The target is RNA 2',3'-cyclic phosphodiesterase from a Calditrichota bacterium.

Target sequence: MEKIRTFVAIAISPELQQAFGELLQAMRRIPGDVKWVAPESIHLTLKFLGELTPDEVHRVFQGVETAVANTPAFSLATAGQGAFPSLKNPRVFWIGLKESGDGRLIPLQKRIEEALQTQGFAPEKRRFKAHLTVGRVRRPRNLRAITEAFVKYPFPEITFPVKEVLVMKSRLTPQRAYYTIQKAFPLQNH

Starting minibinder, 63 residues: DDEEPLAFLLESLRAYYEENRDWLEPMSILDVIWRFAHVYQVDVLDVEKFRPGFVALLRELRQ

The predicted pose of the binder on its target:
Amino acid sequence: MEKIRTFVAIAISPELQQAFGELLQAMRRIPGDVKWVAPESIHLTLKFLGELTPDEVHRVFQGVETAVANTPAFSLATAGQGAFPSLKNPRVFWIGLKESGDGRLIPLQKRIEEALQTQGFAPEKRRFKAHLTVGRVRRPRNLRAITEAFVKYPFPEITFPVKEVLVMKSRLTPQRAYYTIQKAFPLQNH
Amino acid sequence: DDEEPLAFLLESLRAYYEENRDWLEPMSILDVIWRFAHVYQVDVLDVEKFRPGFVALLRELRQ
């Protein structure tokens, strides 16, 4: 039985993808060993589910459909640079997100957790932190210079619409992660 | 050449696990590894290549 590595996500806009392309072009000029995420692969993860059977994936579809049923579309905006675990010890670089309205993201993420719990998927106990991963440090070569350049890069505040929630399939290759949509779930009318 | 990338990933996995121990500890070791790989953008070849090291570290941390 083939397992499908599955997560629930929000896609970013083409305008934001273009801004990430410009960031990555600037960052690649700095010698180092960071694996930068292709702009078309950058996304907001709402819940990682791991390796699921096809029957489990169908239960994810049912849960996500329930969770989005009463959620109106909303907007998010990019909000600064960060890293996990920290900018002093970076392993993963990311761009932060903020809500540009009535704070619909956190309640949506909570409804997804609750609906998937009803479908038999354990909830995460951690506080949700919205972010867009842009790169992974493979080796700490020249990492101080890379981190300083990343932090000072004038990344624009870009607002983008959230009109749907995606259930994604993750295929990781040696070259890059490939993410494909298993199913899209539109949010309520605008 | 593999020694430095593995050591760096093990440091990352240790920090990730220790920061998140309360909710990662009930998960299977394999589930923790794939969740770490998702968050830290670790490709499948590195997960397969370094799995024994990841498993050994996680068993140590659970003791």

Every structure and binding effect described here is a model's prediction, and none has been measured in an experiment.

The first round makes V42→Y, in the loop between the binder's second and third helices, and the modelled interface deteriorates sharply. The valine only grazes target R136, and with tyrosine the binder can no longer be placed reliably. The loop may lack room for a large ring, though there are no trustworthy new contacts to show it. The starting design remains the incumbent.

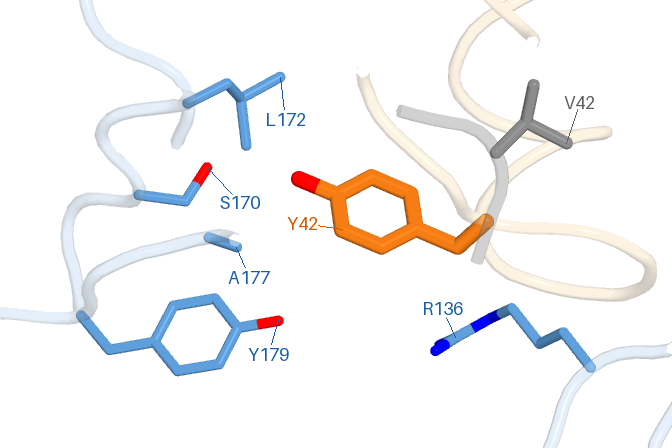
V42→Y near target R136, L172 and Y179, with the old side chain in gray, the new one in orange and target residues in blue. Each close-up shows one of several predicted models, with close polar atoms joined by dashes; the discussion ignores those that don't recur across predictions.

Next comes H38→L in helix 2, which is predicted to bind far worse. The histidine lies against target F7, T45 and F48 and hydrogen-bonds to T45, whereas the leucine variant has no dependable binding position. Leucine is branched and purely aliphatic, so a reasonable inference is that this site prefers a flat ring with some polar character.

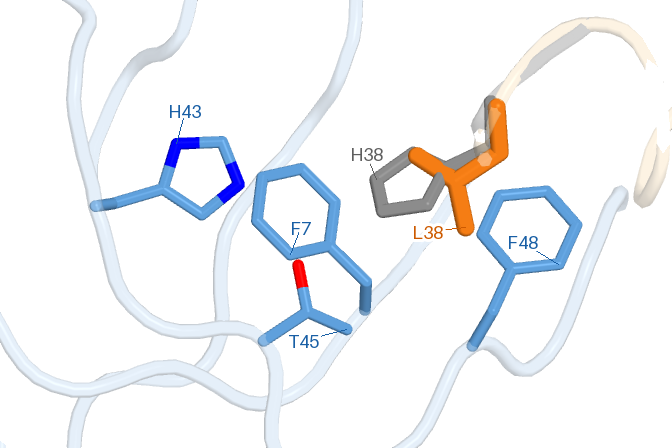
H38→L, overlaid on the earlier design's pose, with target F7, T45 and F48.

Round three pairs W23→F in helix 1 with L30→N in helix 2, and the modelled interface improves. The tryptophan rests on target E124 and K125, while the smaller phenylalanine sits against P123 and E124 of the same loop. At position 30, a leucine that scarcely reaches target E51 gives way to an asparagine that hydrogen-bonds to it. An amide is a more natural partner for a carboxylate than a hydrocarbon is, but the mutations arrive together and neither can take the credit alone. Both pass into the new incumbent.

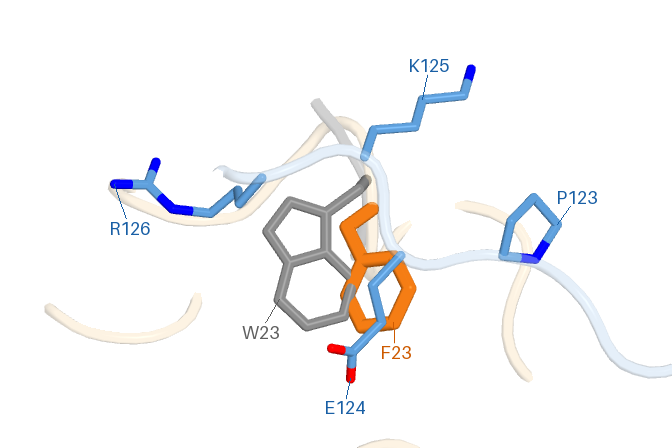
W23→F beside the target loop from P123 to R126.

With R35→H and H38→Y, both in helix 2, the design is predicted to bind much worse. R35 leans on target F48, hydrogen-bonds to its backbone and forms a salt bridge with target E124; the shorter histidine keeps no lasting contact. Y38 still touches target T45 and F48, but lacks the contact with F7 and the hydrogen bond to T45. Elsewhere, binder Q41 gains a hydrogen bond to target T133, and binder D1 loses its salt bridge to target R139. Losing the arginine's reach is a plausible cause, although this round cannot separate the mutations.

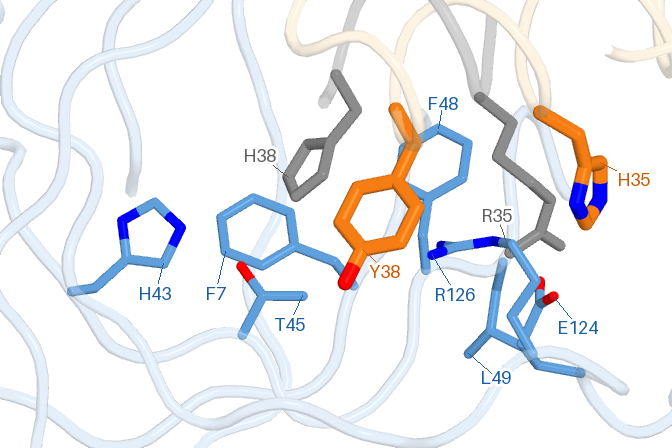
R35→H and H38→Y with target F7, T45, F48 and E124.

V44→P, in helix 3, makes the modelled interface deteriorate badly. The proline retains valine's contact with target L172 and adds A177, but the binder as a whole shifts. Despite some new contacts, binder F8 comes away from target V137 and R138, and binder D1 from target R139. Proline restricts the backbone and has no amide hydrogen, so it may alter the geometry leading into this helix, with consequences as far away as helix 1.

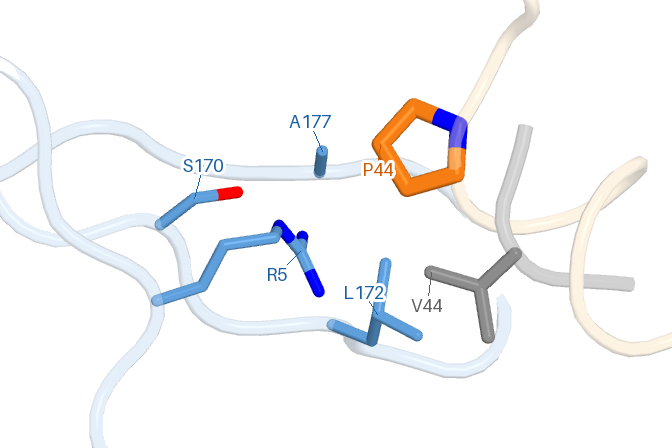
V44→P among target R5, S170, L172 and A177.

Round six combines N20→I in helix 1 with D43→I in the loop before helix 3. Predicted binding is far worse. I20 still touches target R126 but cannot make the asparagine's hydrogen bond to it. I43 likewise stays against target K35, without the aspartate's salt bridge or its contacts with target T173 and P174. Each mutation leaves a positively charged target residue facing hydrocarbon where it had a polar partner, and either or both could be responsible.

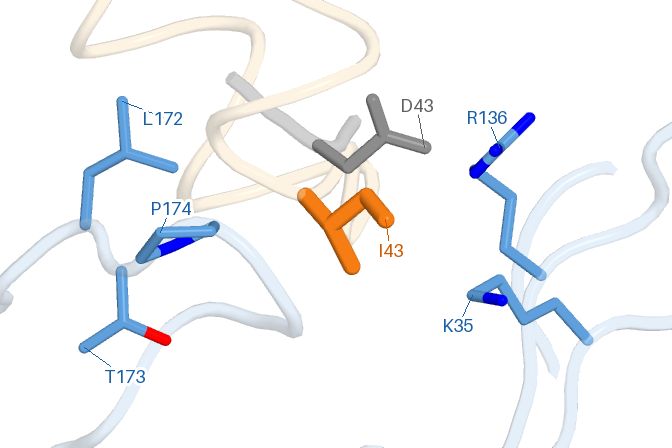
D43→I with target K35, T173 and P174.

In the same binder loop, Q41→D causes a large deterioration of the modelled interface. The glutamine touches target V37 and makes a backbone hydrogen bond to target R136, while the aspartate variant yields no credible docked arrangement. A backbone bond needs no particular side chain, so suspicion falls on what aspartate brings: a charge held close to the main chain, which may be costly to strip of water in partly hydrophobic surroundings.

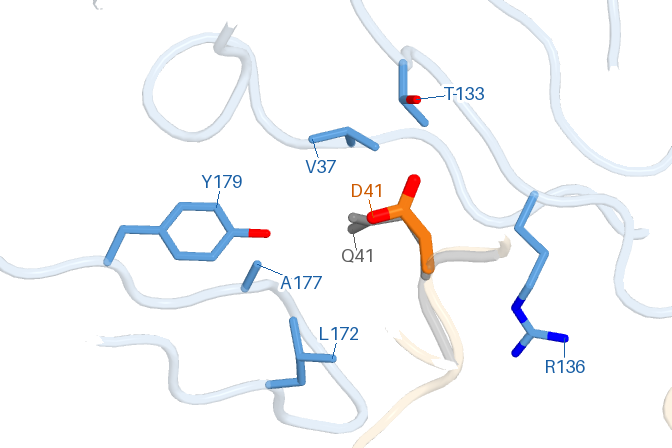
Q41→D, superimposed on the earlier design's pose, with target V37, T133 and R136.

F23→D in helix 1 and W34→M in helix 2 together leave predicted binding about the same. In place of phenylalanine's contacts with target P123 and E124, D23 lies along E124 and K125 and hydrogen-bonds to the backbone of K125 and R126, at the price of bringing its negative charge near that of E124. M34 keeps tryptophan's contacts with target F48 and E51, but loses target R5 and the hydrogen bond to E51. Gains and losses may cancel, or both positions may simply be tolerant. The incumbent keeps F23 and W34.

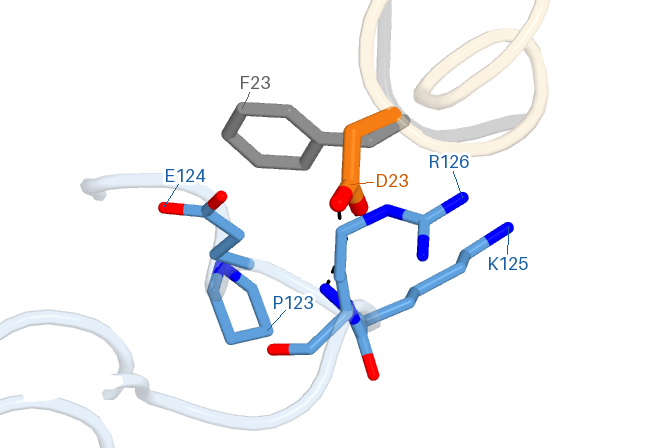
F23→D alongside target P123, E124, K125 and R126.

Round nine makes P5→E in helix 1, and this variant is predicted to bind better. Proline merely rests against target R139, whereas glutamate forms a salt bridge with target R136 and lies along R138. A flexible acidic side chain suits this cluster of arginines, which probably accounts for the gain. Farther off, binder D46 acquires a salt bridge with target K35 and binder L45 reaches target R176, while the binder's D1 salt bridge and the hydrogen bond from its R35 to the target backbone disappear. E5 is carried forward.

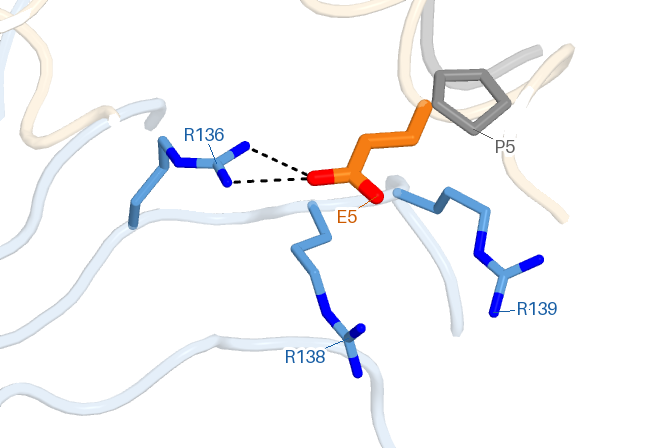
P5→E with target R136, R138 and R139.

On that background, the loop mutation Q41→A improves the modelled interface. Alanine gives up glutamine's contacts with target V37 and T133, touches target V92 instead and preserves the backbone hydrogen bond to R136. Binder V39 and Y40 now both reach target F84, although Y40 leaves V92, and the hydrogen bonds from binder N20 to target R126 and binder H38 to target T45 are lost. A small, neutral residue may let this segment settle more snugly, which also suggests that aspartate's problem is its charge more than its shortness. The A41 variant becomes the incumbent.

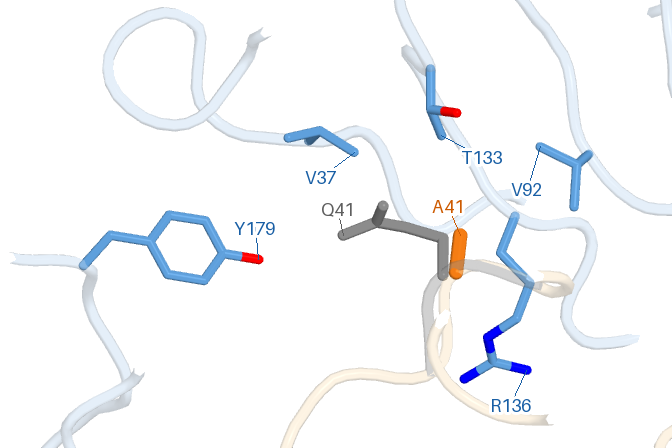
Q41→A amid target V37, V92, T133 and R136.

Y40→F, at the end of helix 2, makes no appreciable difference to predicted binding. Both rings sit against target F84 and R91, so the aromatic surface appears to do the work and the hydroxyl seems dispensable. The incumbent retains tyrosine.

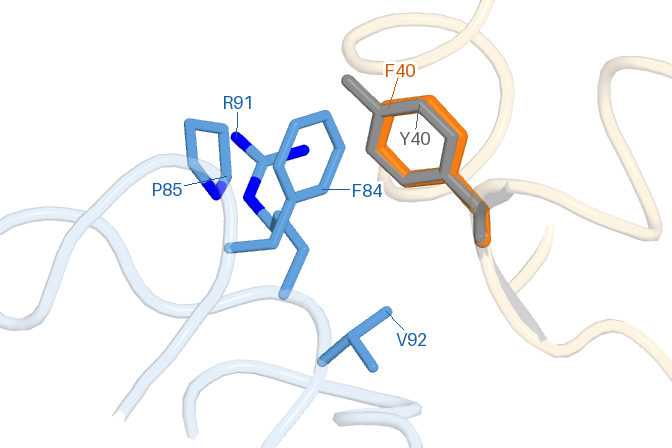
Y40→F next to target F84, P85, R91 and V92.

After E4→L in helix 1, the modelled interface is about as good as before. Leucine stays against target R139 but cannot form glutamate's salt bridge. Binder E5 takes up a salt bridge with that arginine and binder D1 adds a backbone hydrogen bond to it, so the neighbours may be compensating. The mutation is not kept.

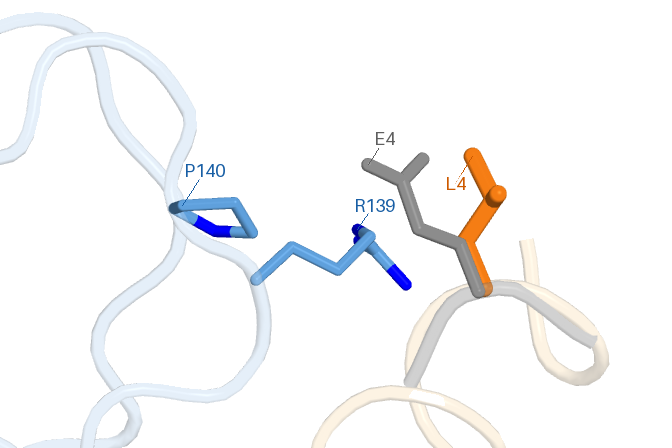
E4→L beside target R139 and P140.

Round thirteen tries H38→Y on its own, and predicted binding holds level. Tyrosine contacts target T45 and F48 just as histidine does in the incumbent, consistent with a site that accepts flat, polar rings. This points toward R35→H as the liability in round four, but only tentatively, because H38 has a hydrogen bond to lose in that earlier background and none in this one. Histidine stays.

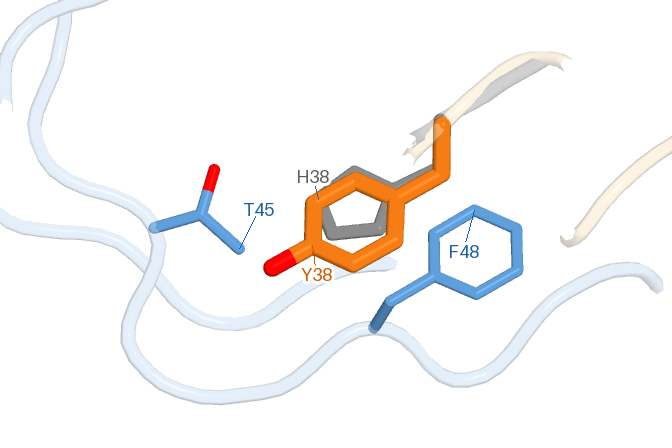
H38→Y against target T45 and F48.

Combining E4→D in helix 1 with R35→W in helix 2 neither improves nor worsens the modelled interface to any real degree. D4 touches target R139 without the salt bridge, while binder E5 gains one with target R138. W35 forfeits arginine's salt bridge to target E124 but spreads from F48 onto L49 and G50, and binder D31 ends up near the like charge of target E51. Broader packing may make up for the lost ion pair, something histidine at 35 does not offer. Neither mutation is adopted.

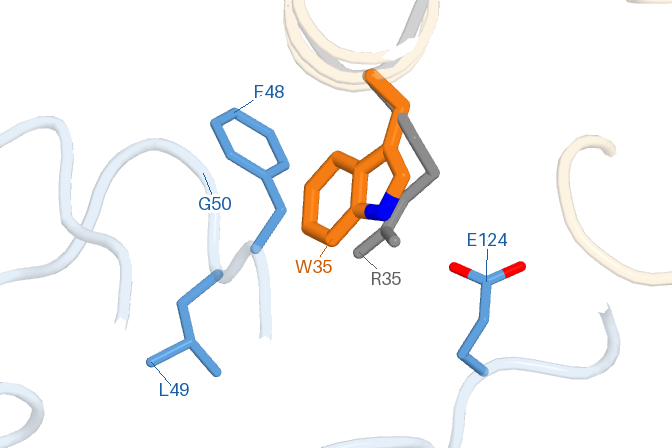
R35→W with target F48, L49, G50 and E124.

E4→A in helix 1 with V44→I in helix 3 is predicted to bind about as well as the incumbent. Alanine keeps the contact with target R139 and drops the salt bridge, and binder E5 again pairs with target R138. Isoleucine holds valine's contacts with target R5, L172 and A177 and extends to S170 and R171. The wider footprint brings no evident net benefit in this pairing, and the incumbent stands.

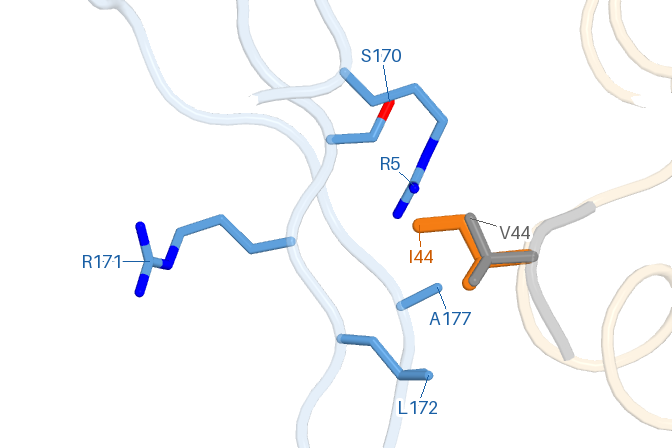
V44→I surrounded by target R5, S170, R171, L172 and A177.

The best design overall is therefore the incumbent from round ten, which carries P5→E, W23→F, L30→N and Q41→A and is predicted to bind far better than the start, with a confidently modelled interface.

Its sequence: DDEEELAFLLESLRAYYEENRDFLEPMSINDVIWRFAHVYAVDVLDVEKFRPGFVALLRELRQ

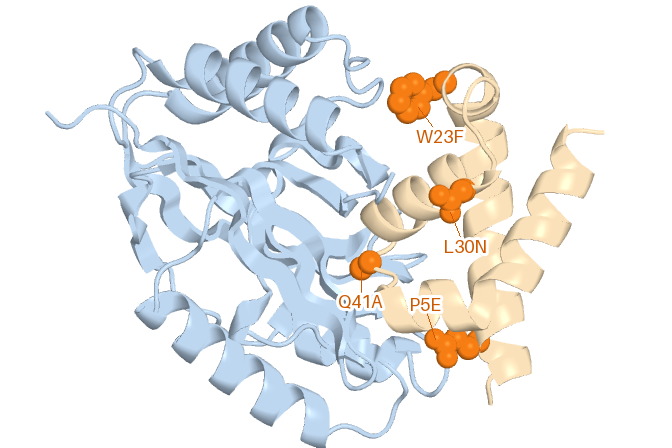
The whole final complex, with the target in pale blue, the binder in pale orange and the side chains that differ from the start as orange spheres.

Taken together, the predictions favor a binder that meets this target's basic residues with acidic ones: binder E5 against target R136, E11 against target R91, D43 against target K35, and D46 against both K35 and R136. Binder F8 adds an aromatic ring against target R91 and the stretch from V137 to P140. Position 4 is permissive, at least with E5 beside it.

Around target F48, the modelled interface rests on binder W34, a polar ring at 38 (histidine or tyrosine) and a long or broad side chain at 35 (arginine or tryptophan). Binder V39 and an aromatic residue at 40 cover target F84. F23 and the hydrogen-bonding N30 are favored as a pair, though aspartate at 23 with methionine at 34 is tolerated. Position 41 does best small and neutral, with its backbone bonded to target R136, and position 44 suits valine or isoleucine against target L172.

The predictions argue against leucine at 38, aspartate at 41, tyrosine at 42 and proline at 44. They also disfavor histidine at 35 combined with tyrosine at 38, and replacing both polar residues at 20 and 43 with isoleucine. The binder's segment from 41 to 44 deserves particular care, since a single change in charge, bulk or backbone freedom there can make predicted binding far worse.